Recognition of Arabidopsis FAD synthetase 1 by a helical minibinder

A binder at this site on chloroplastic FAD synthetase 1 (RIBF1) from Arabidopsis thaliana faced a mixed surface. Aromatic and aliphatic side chains lay among loops rich in lysine and arginine, so nonpolar groups had to be covered without stranding charges or backbone amides away from water. The starting design was an 81-residue minibinder with three helices. All structures and effects on binding described here were computed, not measured.

Target sequence: AEGLSPVAGGIVALGKFDALHIGHRELAIQAARIGTPYLLSFVGLAEVLGWKPRAPIVAKCDRKRVLSSWASYCGNIAPVEFEIEFASVRHLNPQQFVEKLSRELRVCGVVAGENYRFGYRASGDASELVRLCKDFGISAYIINSVMDKNQVSVNTEEEDSKSKERGQVSSTRVRHALAAGDVRYVTELLGRPHRVISRTRTQDLTSKRGRISLQTSSLLNLPPGNGVYKACSLIVGDKHPISCKVIVDTSNLYIETEEERFHNSDESQEFQLLGIEFG

Starting binder sequence: SPELRDMVQEYMELAEELRKLAKETGDELLKQAAEKISEAIDLLTRAYEIDGGDWELLDLVFEAMQLLDEAKRLIEQAVKT

The two are predicted to dock like this:
């Protein structure tokens, strides 16, 4: 056995990669310019807190598709996500965490955003990351925040009493845009249409006059807010997307197509994954 | 489901009840408990909204829980007197 970790020799992007938005993509792009790109994700925070997890922005089963789509930005190398249980690192101080990256995981370098915080009590910042990485012989690259162009053009000046925020792209912004039903803005923040995944009983996929009814409890990730979305796509398996209208309410999601020809051709499975793209 | 949101709502209602009782009775301990619960609510609200990493969120929640523990002790003390 080589004793090498799955990320040995790689360039690891550090951050919270819940949305896989364009700011996260930029970290991956920069990692790919230096070497083999990885995203280091922590899992299990909700268990540490004793909470029910918040609905994810990207369904876990859909994360690999999103990362694969970044290959064209990353020199034809799709970044690979490596997960660490947060419980195993939550007590490490900044030096101990960088030691783990260097000696246990054997990474060659890291990339992180300028606002990155890490280590016990969030005591490490980006400048400490750079210093510690130098001490442990790994490269560190701090990447400027990706700015949200949409916010720059709105109400620019009224208050340029200097309290105006230049919104950086963020997962919080994605969640707020989704809640507002602003799926075009969500597309700009994510760099892709938002895809909602449903684990759907095969019998429920039978179109009745071009309408499929799903419960919101079947969704694997965060839908947009209640509303009517006319420019959506329905994805079943590897088939070509079908244009549709989607109606979201508190308990249900209704998918309407103009044609009634769509039927589930894989009748041998009790459940299927259904993709719904908004925008 | 927004479990954190439900927790915050419950604590908001408790803080309001404590403020009313403190005003009616003049009980300083209940007033202090309500203040600590309000501070914890602020931290939990920030934790829900922050885009920071897992350590940052854990730190905010840890601080909020300490404030809630302090409030619990103040309420218990007020009941005993």
């Amino acid at each position: 056995a080589e004793g090498l970790s799955p990320v040995a020799g790689g360039i690891v992007a550090l951050g919270k990669f819940d949305a896989l938005h364009i700011g996260h993509r930029e970290l991956a792009i920069q990692a790919a310019r230096i070497g083999t790109p990885y995203l280091l994700s922590f899992v299990g925070l909700a268990e540490v807190l004793g909470w029910k997890p918040r609905a994810p922005i990207v369904a876990k089963c859909d994360r690999k598709r999103v990362l694969s789509s970044w290959a064209s930005y990353c020199g034809n190398i799709a970044p690979v996500e490596f997960e660490i249980e947060f419980a195993s690192v939550r007590h490490l101080n900044p030096q101990q965490f960088v030691e783990k990256l260097s000696r246990e995981l054997r990474v060659c370098g890291v990339v992180a955003g300028e606002n990155y915080r890490f280590g016990y009590r969030a005591s490490g910042d980006a400048s400490e990351l750079v210093r510690l990485c130098k001490d442990f012989g790994i490269s560190a690259y701090i990447i400027n925040s990706v700015m949200d162009k949409n916010q720059v053009s709105v109400n620019t000046e009224e208050e340029d009493s200097k309290s105006k925020e230049r919104g950086q792209v963020s997962s919080t912004r994605v969640r707020h845009a989704l809640a507002a039903g602003d799926v075009r803005y969500v597309t700009e923040l994510l760099g892709r249409p938002h895809r909602v995944i449903s684990r759907t009983r095969t019998q429920d996929l039978t179109s009745k006059r071009g309408r499929i009814s799903l419960q919101t409890s079947s969704l694997l990730n965060l839908p947009p807010g209640n509303g009517v979305y006319k420019a959506c796509s329905l994805i079943v398996g590897d088939k070509h997307p079908i244009s549709c209208k989607v109606i979201v309410d508190t308990s249900n999601l209704y998918i309407e197509t103009e044609e009634e020809r769509f039927h589930n051709s894989d009748e041998s499975q009790e459940f299927q994954l259904l993709g719904i793209e908004f925008g | 489901s927004p479990e954190l949101r439900d927790m915050v709502q419950e604590y908001m209602e408790l803080a309001e009840e404590l403020r009313k009782l403190a005003k009616e009775t003049g009980d300083e301990l209940l007033k202090q408990a309500a203040e600590k619960i309000s501070e914890a609510i602020d931290l939990l609200t920030r934790a829900y909204e922050i885009d920071g990493g897992d350590w940052e969120l854990l730190d905010l929640v840890f601080e909020a829980m300490q404030l809630l523990d302090e409030a619990k002790r103040l309420i218990e003390q007020a009941v005993k007197t």

Each variant was built on and compared with the reference, the best design so far. Edits name binder positions, and their contact partners belong to the target.

1. L57W/F62D altered helix 3, where Leu57 rested on target Leu45 and Phe62 on Arg121. Predicted engagement of the target waned, and the starting design remained the reference. The variant could not be placed with confidence. Crowding by the indole or loss of the phenyl ring may have been responsible, but the two were not separated.

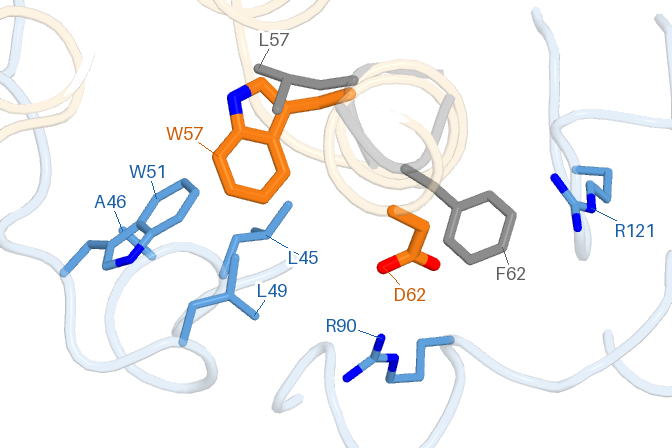
L57W/F62D near target Leu45, Trp51 and Arg121, with old side chains gray, new ones orange and target residues blue. Here and below, any dashes link polar atoms that lie close in one sampled model; a bond that most other predictions lack is treated as absent in the text.

2. M7L/G52E replaced Met7 in helix 1, which grazed target Trp51, and loop residue Gly52, which grazed Lys16. Computed binding resembled that of the reference, and neither edit was kept. Leu7 found no steady partner, while Glu52 only brushed Lys16 and Ser170 to Thr172. Binder Asp51 gained a salt bridge to Arg175 but lost contacts at Ser170 and Ser171, suggesting an even trade.

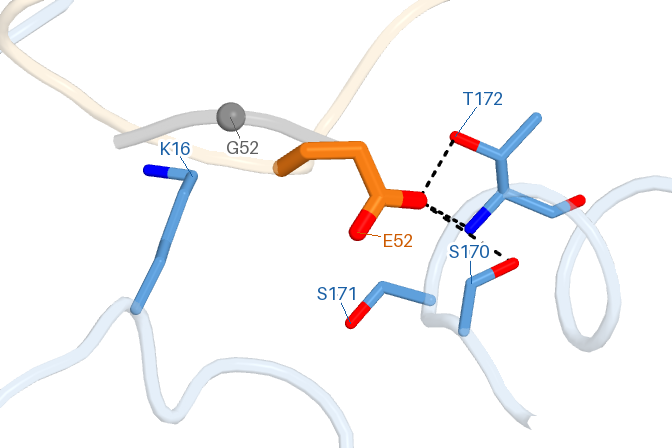
G52E beside target Lys16, Ser170, Ser171 and Thr172.

3. L4F/M7L changed two helix 1 residues facing target Trp51: Leu4 lay against it and Met7 scarcely reached it. The modelled hold on the target was essentially unchanged, and the reference stood. Phe4 also lay against Trp51, while Leu7 made no lasting contact. An aromatic ring apparently offered nothing beyond leucine's nonpolar surface.

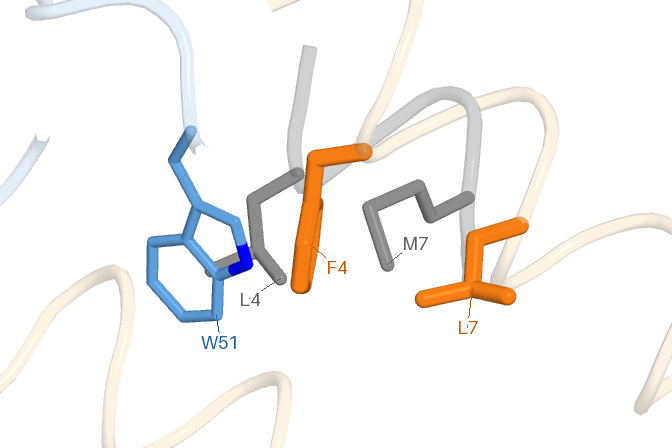
L4F/M7L beside target Trp51.

4. M7L/G53S paired the same helix 1 edit with one at loop residue Gly53, which lightly touched target Lys16. Predicted engagement intensified slightly, and this variant became the reference. Ser53 formed a hydrogen bond to the Arg117 backbone, although binder Asp54 lost its packing against Phe42. Since Leu7 again lacked a partner, the new bond was the likelier source of the gain.

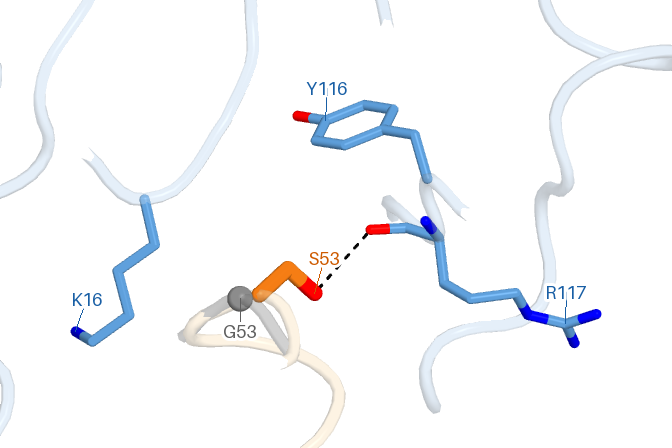
G53S near target Lys16, Tyr116 and Arg117.

5. D54F/F62W enlarged two helix 3 residues. Asp54 had formed a salt bridge with target Lys16 while lying against Leu45 and Phe86, and Phe62 had met Arg121. Computed binding trailed far behind the reference, and both edits were dropped. No reliable binding geometry emerged. Replacing a compact counterion with a bulky ring plausibly hurt, although Trp62 could have contributed.

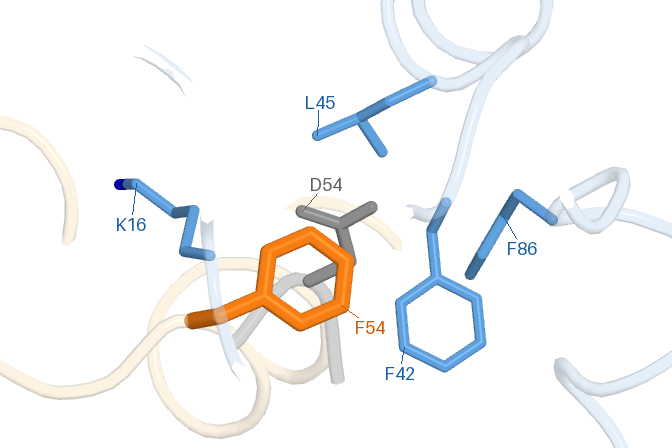
D54F among target Lys16, Phe42, Leu45 and Phe86.

6. S53G/L58F/F62E removed the serine bonded to target Arg117, the helix 3 leucine against Val48, Phe86 and Arg90, and the ring on Arg121. The predicted hold stayed about the same, so the reference was retained. Phe58 additionally reached Leu49 and Tyr120, and Glu62 hydrogen-bonded to Tyr120. These contacts may have offset those surrendered at positions 53 and 62.

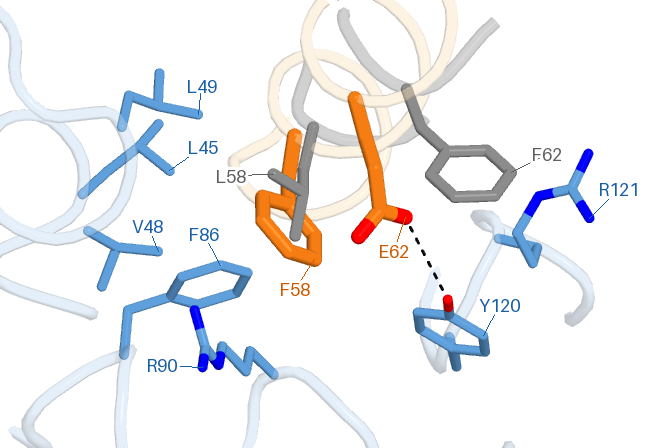
L58F/F62E near target Leu49, Phe86, Tyr120 and Arg121.

7. S53G/L58M/F62Y replaced the same three residues, with their contacts to target Arg117, the Phe86 patch and Arg121. Modelled engagement persisted at much the same level, and nothing was carried forward. Met58 traded Arg90 for Leu49, Tyr62 had no stable contact, and Gly53 only skimmed Lys16. Position 58 thus seemed to accept hydrophobic side chains of several shapes.

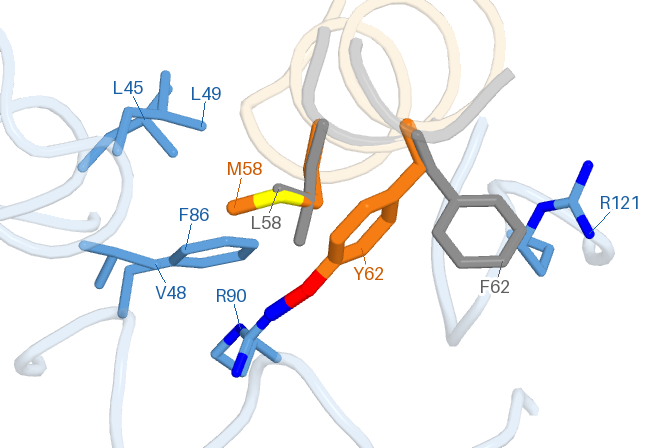
L58M/F62Y near target Val48, Leu49, Phe86 and Arg121.

8. S53G/M65E again removed the serine bonded to target Arg117 and changed Met65, a helix 3 residue with no steady partner. Predicted binding resembled that of the reference, which stayed in place. Glu65 also made no steady contact, the Arg117 bond disappeared, and binder Asp51 lost hydrogen bonds to Ser170 and Thr172. Serine's contribution was therefore probably small.

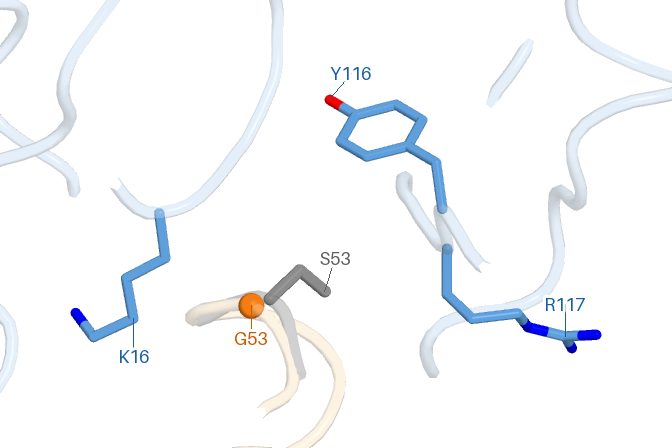
S53G near target Lys16, Tyr116 and Arg117.

9. S1R/S53T/L57I changed the N-terminal Ser1, which brushed target Lys52, along with Ser53 on Arg117 and Leu57 on Leu45. The computed hold tightened greatly, making this the reference. Arg1 lay against Gly50 and Trp51, Thr53 kept the backbone bond while reaching Tyr116, and Ile57 touched both Leu45 and Lys16. Binder Glu3 gained a salt bridge to Lys52, whereas binder Asp51 lost contacts with Ser170 and Thr172. Arginine's long chain and the two β-branched residues probably improved packing, but no single edit could be credited.

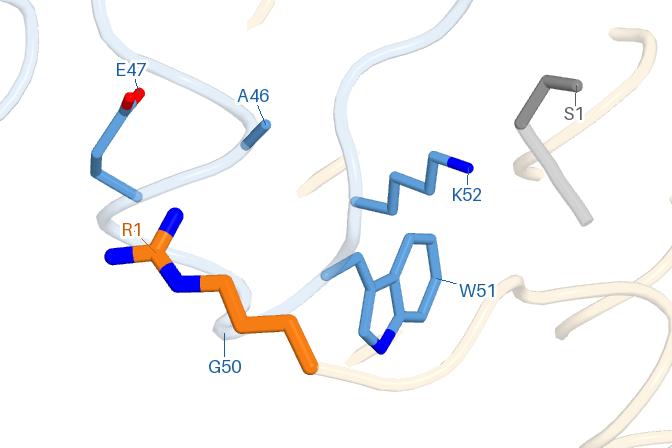
S1R near target Gly50, Trp51 and Lys52, with the old binder superimposed on the new pose.

10. R1S/T53G removed the arginine against target Gly50 and Trp51 and the threonine against Tyr116 and Arg117. Predicted engagement waned, and the edits were discarded. Ser1 merely grazed Lys52, as Gly53 did Lys16. Binder Pro2 lost its backbone bond to Lys52, Glu49 its bond to His176, and Ile57 its contact with Lys16. Arg1, Thr53 or both apparently helped seat the wider interface.

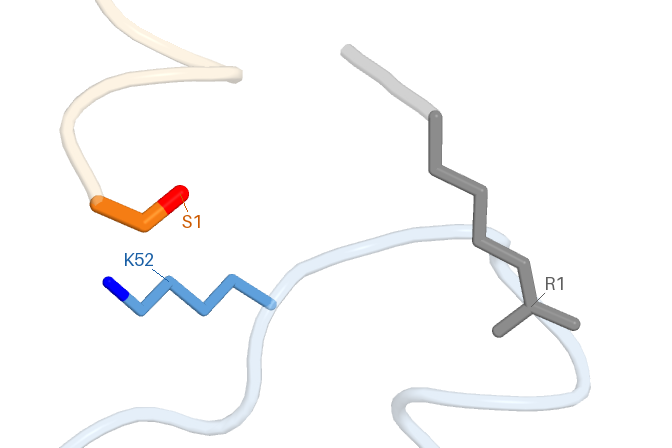
R1S beside target Lys52, with the old binder superimposed on the new pose.

11. E3D/E63Q shortened Glu3 in the N-terminal loop and neutralized Glu63 in helix 3, which had formed salt bridges with target Lys52 and Arg121, respectively. Computed binding slightly surpassed that of the reference, and both edits were adopted. Both bridges were gone, leaving only glancing contacts. Exposed ion pairs often barely repay their desolvation, but the contacts did not explain the gain.

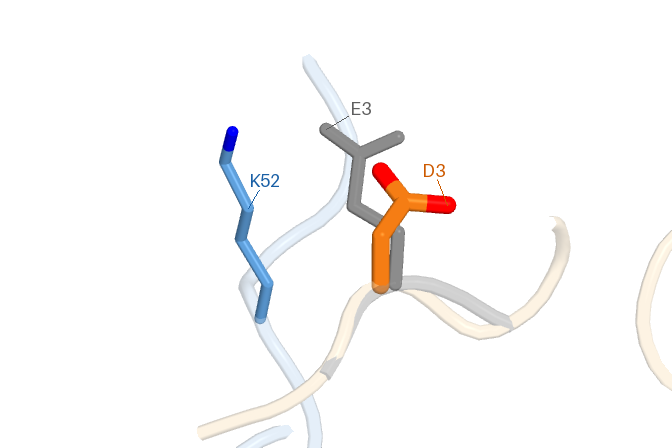
E3D beside target Lys52.

12. G52D/V61F changed the loop glycine that skimmed target Lys16 and the helix 3 valine nestled against Leu49 and Trp51. The modelled hold loosened sharply, and the reference was kept. The variant's placement was too uncertain to assign contacts. Because position 52 had tolerated glutamate in an earlier background, crowding by Phe61 was the likelier cause, though it was not isolated.

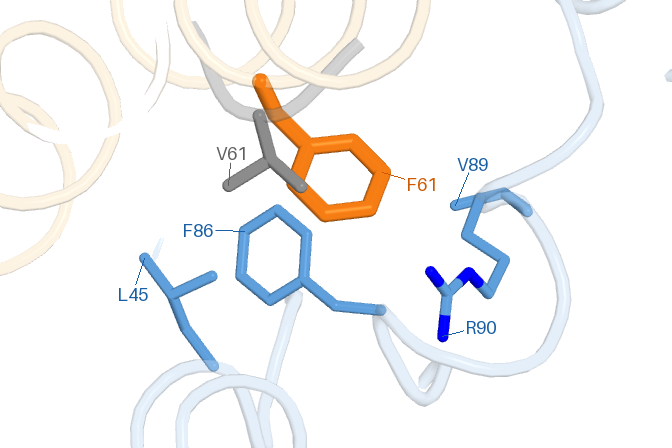
V61F with target Leu45, Phe86, Val89 and Arg90, the old binder superimposed on the new pose.

13. E10R/Q66E altered Glu10 in helix 1 and Gln66 in helix 3, neither in regular contact with the target. Predicted engagement persisted essentially unchanged, and the edits were not retained. Glu66 formed a salt bridge with Arg121, while Arg10 remained without a partner. Binder Arg1 gained a bond to the Ala46 backbone, but Trp55 lost its bond to the Val89 backbone, so gains and losses may have cancelled.

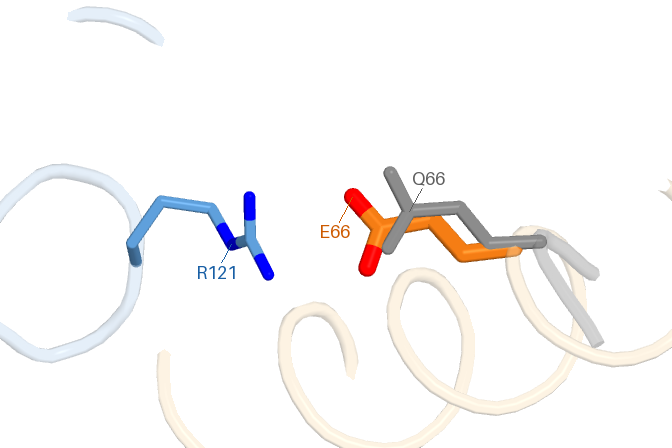
Q66E beside target Arg121.

14. R46Q/F62M replaced Arg46 in helix 2, which had no steady partner, and Phe62, which leaned on target Arg121. Computed binding resembled that of the reference, which stood. Gln46 stayed out of contact, and Met62 only brushed Tyr120 and Arg121. The ring at position 62 appeared dispensable.

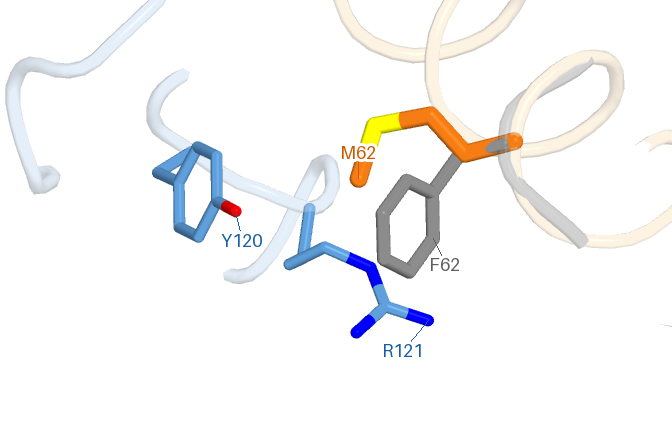
F62M near target Tyr120 and Arg121.

15. F62M alone exchanged the ring on target Arg121 for a flexible thioether. The predicted hold was about the same, and the reference did not change. Met62 settled against Tyr120, while binder Asp54 and Glu56 gained packing against Phe42 and Ala122, respectively. One modest nonpolar contact had seemingly replaced another.

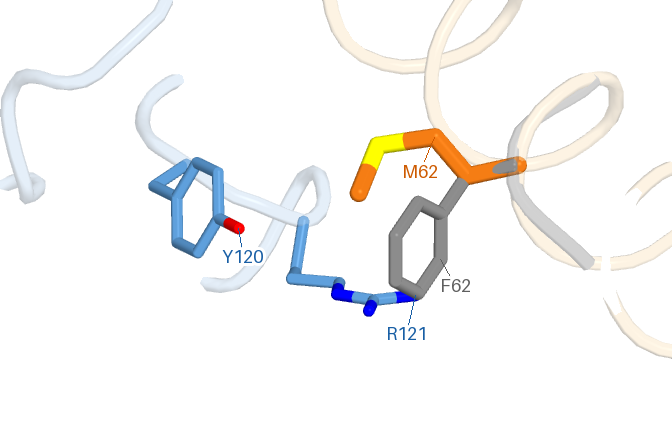
F62M beside target Tyr120 and Arg121.

16. M12K/F62M/M65E combined replacement of the ring on target Arg121 with edits at Met12 in helix 1 and Met65 in helix 3, both lacking steady contacts. Modelled engagement intensified slightly, and the variant became the reference. Met62 lay against both Tyr120 and Arg121, while Lys12 and Glu65 found no partners. F62M alone had been neutral, so the gain seemed to involve the other edits, in a way the contacts left unclear.

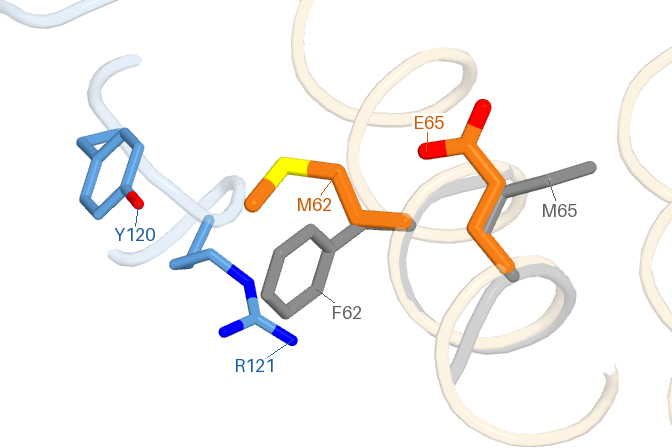
F62M/M65E near target Tyr120 and Arg121.

This last variant was the best overall. It carried S1R/E3D/M7L/M12K/G53T/L57I/F62M/E63Q/M65E and was predicted to bind far better than the starting design, through a confidently modelled interface.

Final binder sequence: RPDLRDLVQEYKELAEELRKLAKETGDELLKQAAEKISEAIDLLTRAYEIDGTDWEILDLVMQAEQLLDEAKRLIEQAVKT

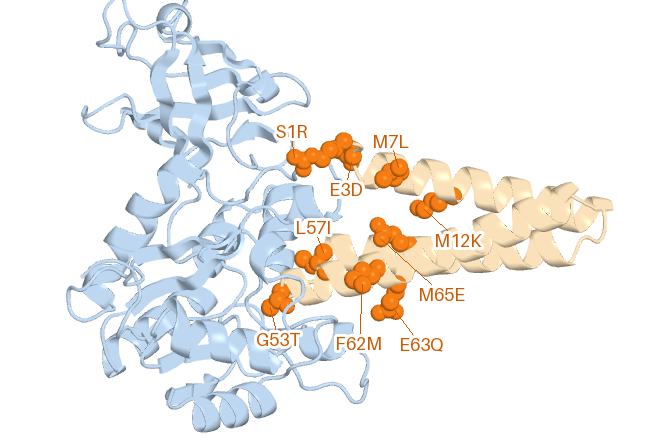
The final complex, with the target pale blue, the binder pale orange and side chains that differ from the start as orange spheres.

The predictions favored an interface carried by helix 3 and the loop before it. Binder Trp55, never edited, sat among target Phe42, Phe86, Val89, Phe97 and Phe118, flanked by the binder carboxylates Asp54 and Asp59, which paired with Lys16 and Arg121. Aliphatic side chains at binder positions 57, 58 and 61 covered target Leu45, Val48, Leu49 and Trp51, with position 58 also accepting phenylalanine or methionine. The largest predicted gain came jointly from arginine at position 1 over Trp51, threonine at 53 against Tyr116 and the Arg117 backbone, and isoleucine at 57.

Position 62 accepted several chemistries, and peripheral salt bridges brought no evident predicted benefit. The models disfavored variants with large aromatic residues at binder positions 54, 57 or 61. Although each came with a second edit, compact side chains appeared the safer choice there: acidic at 54, and branched and nonpolar at 57 and 61.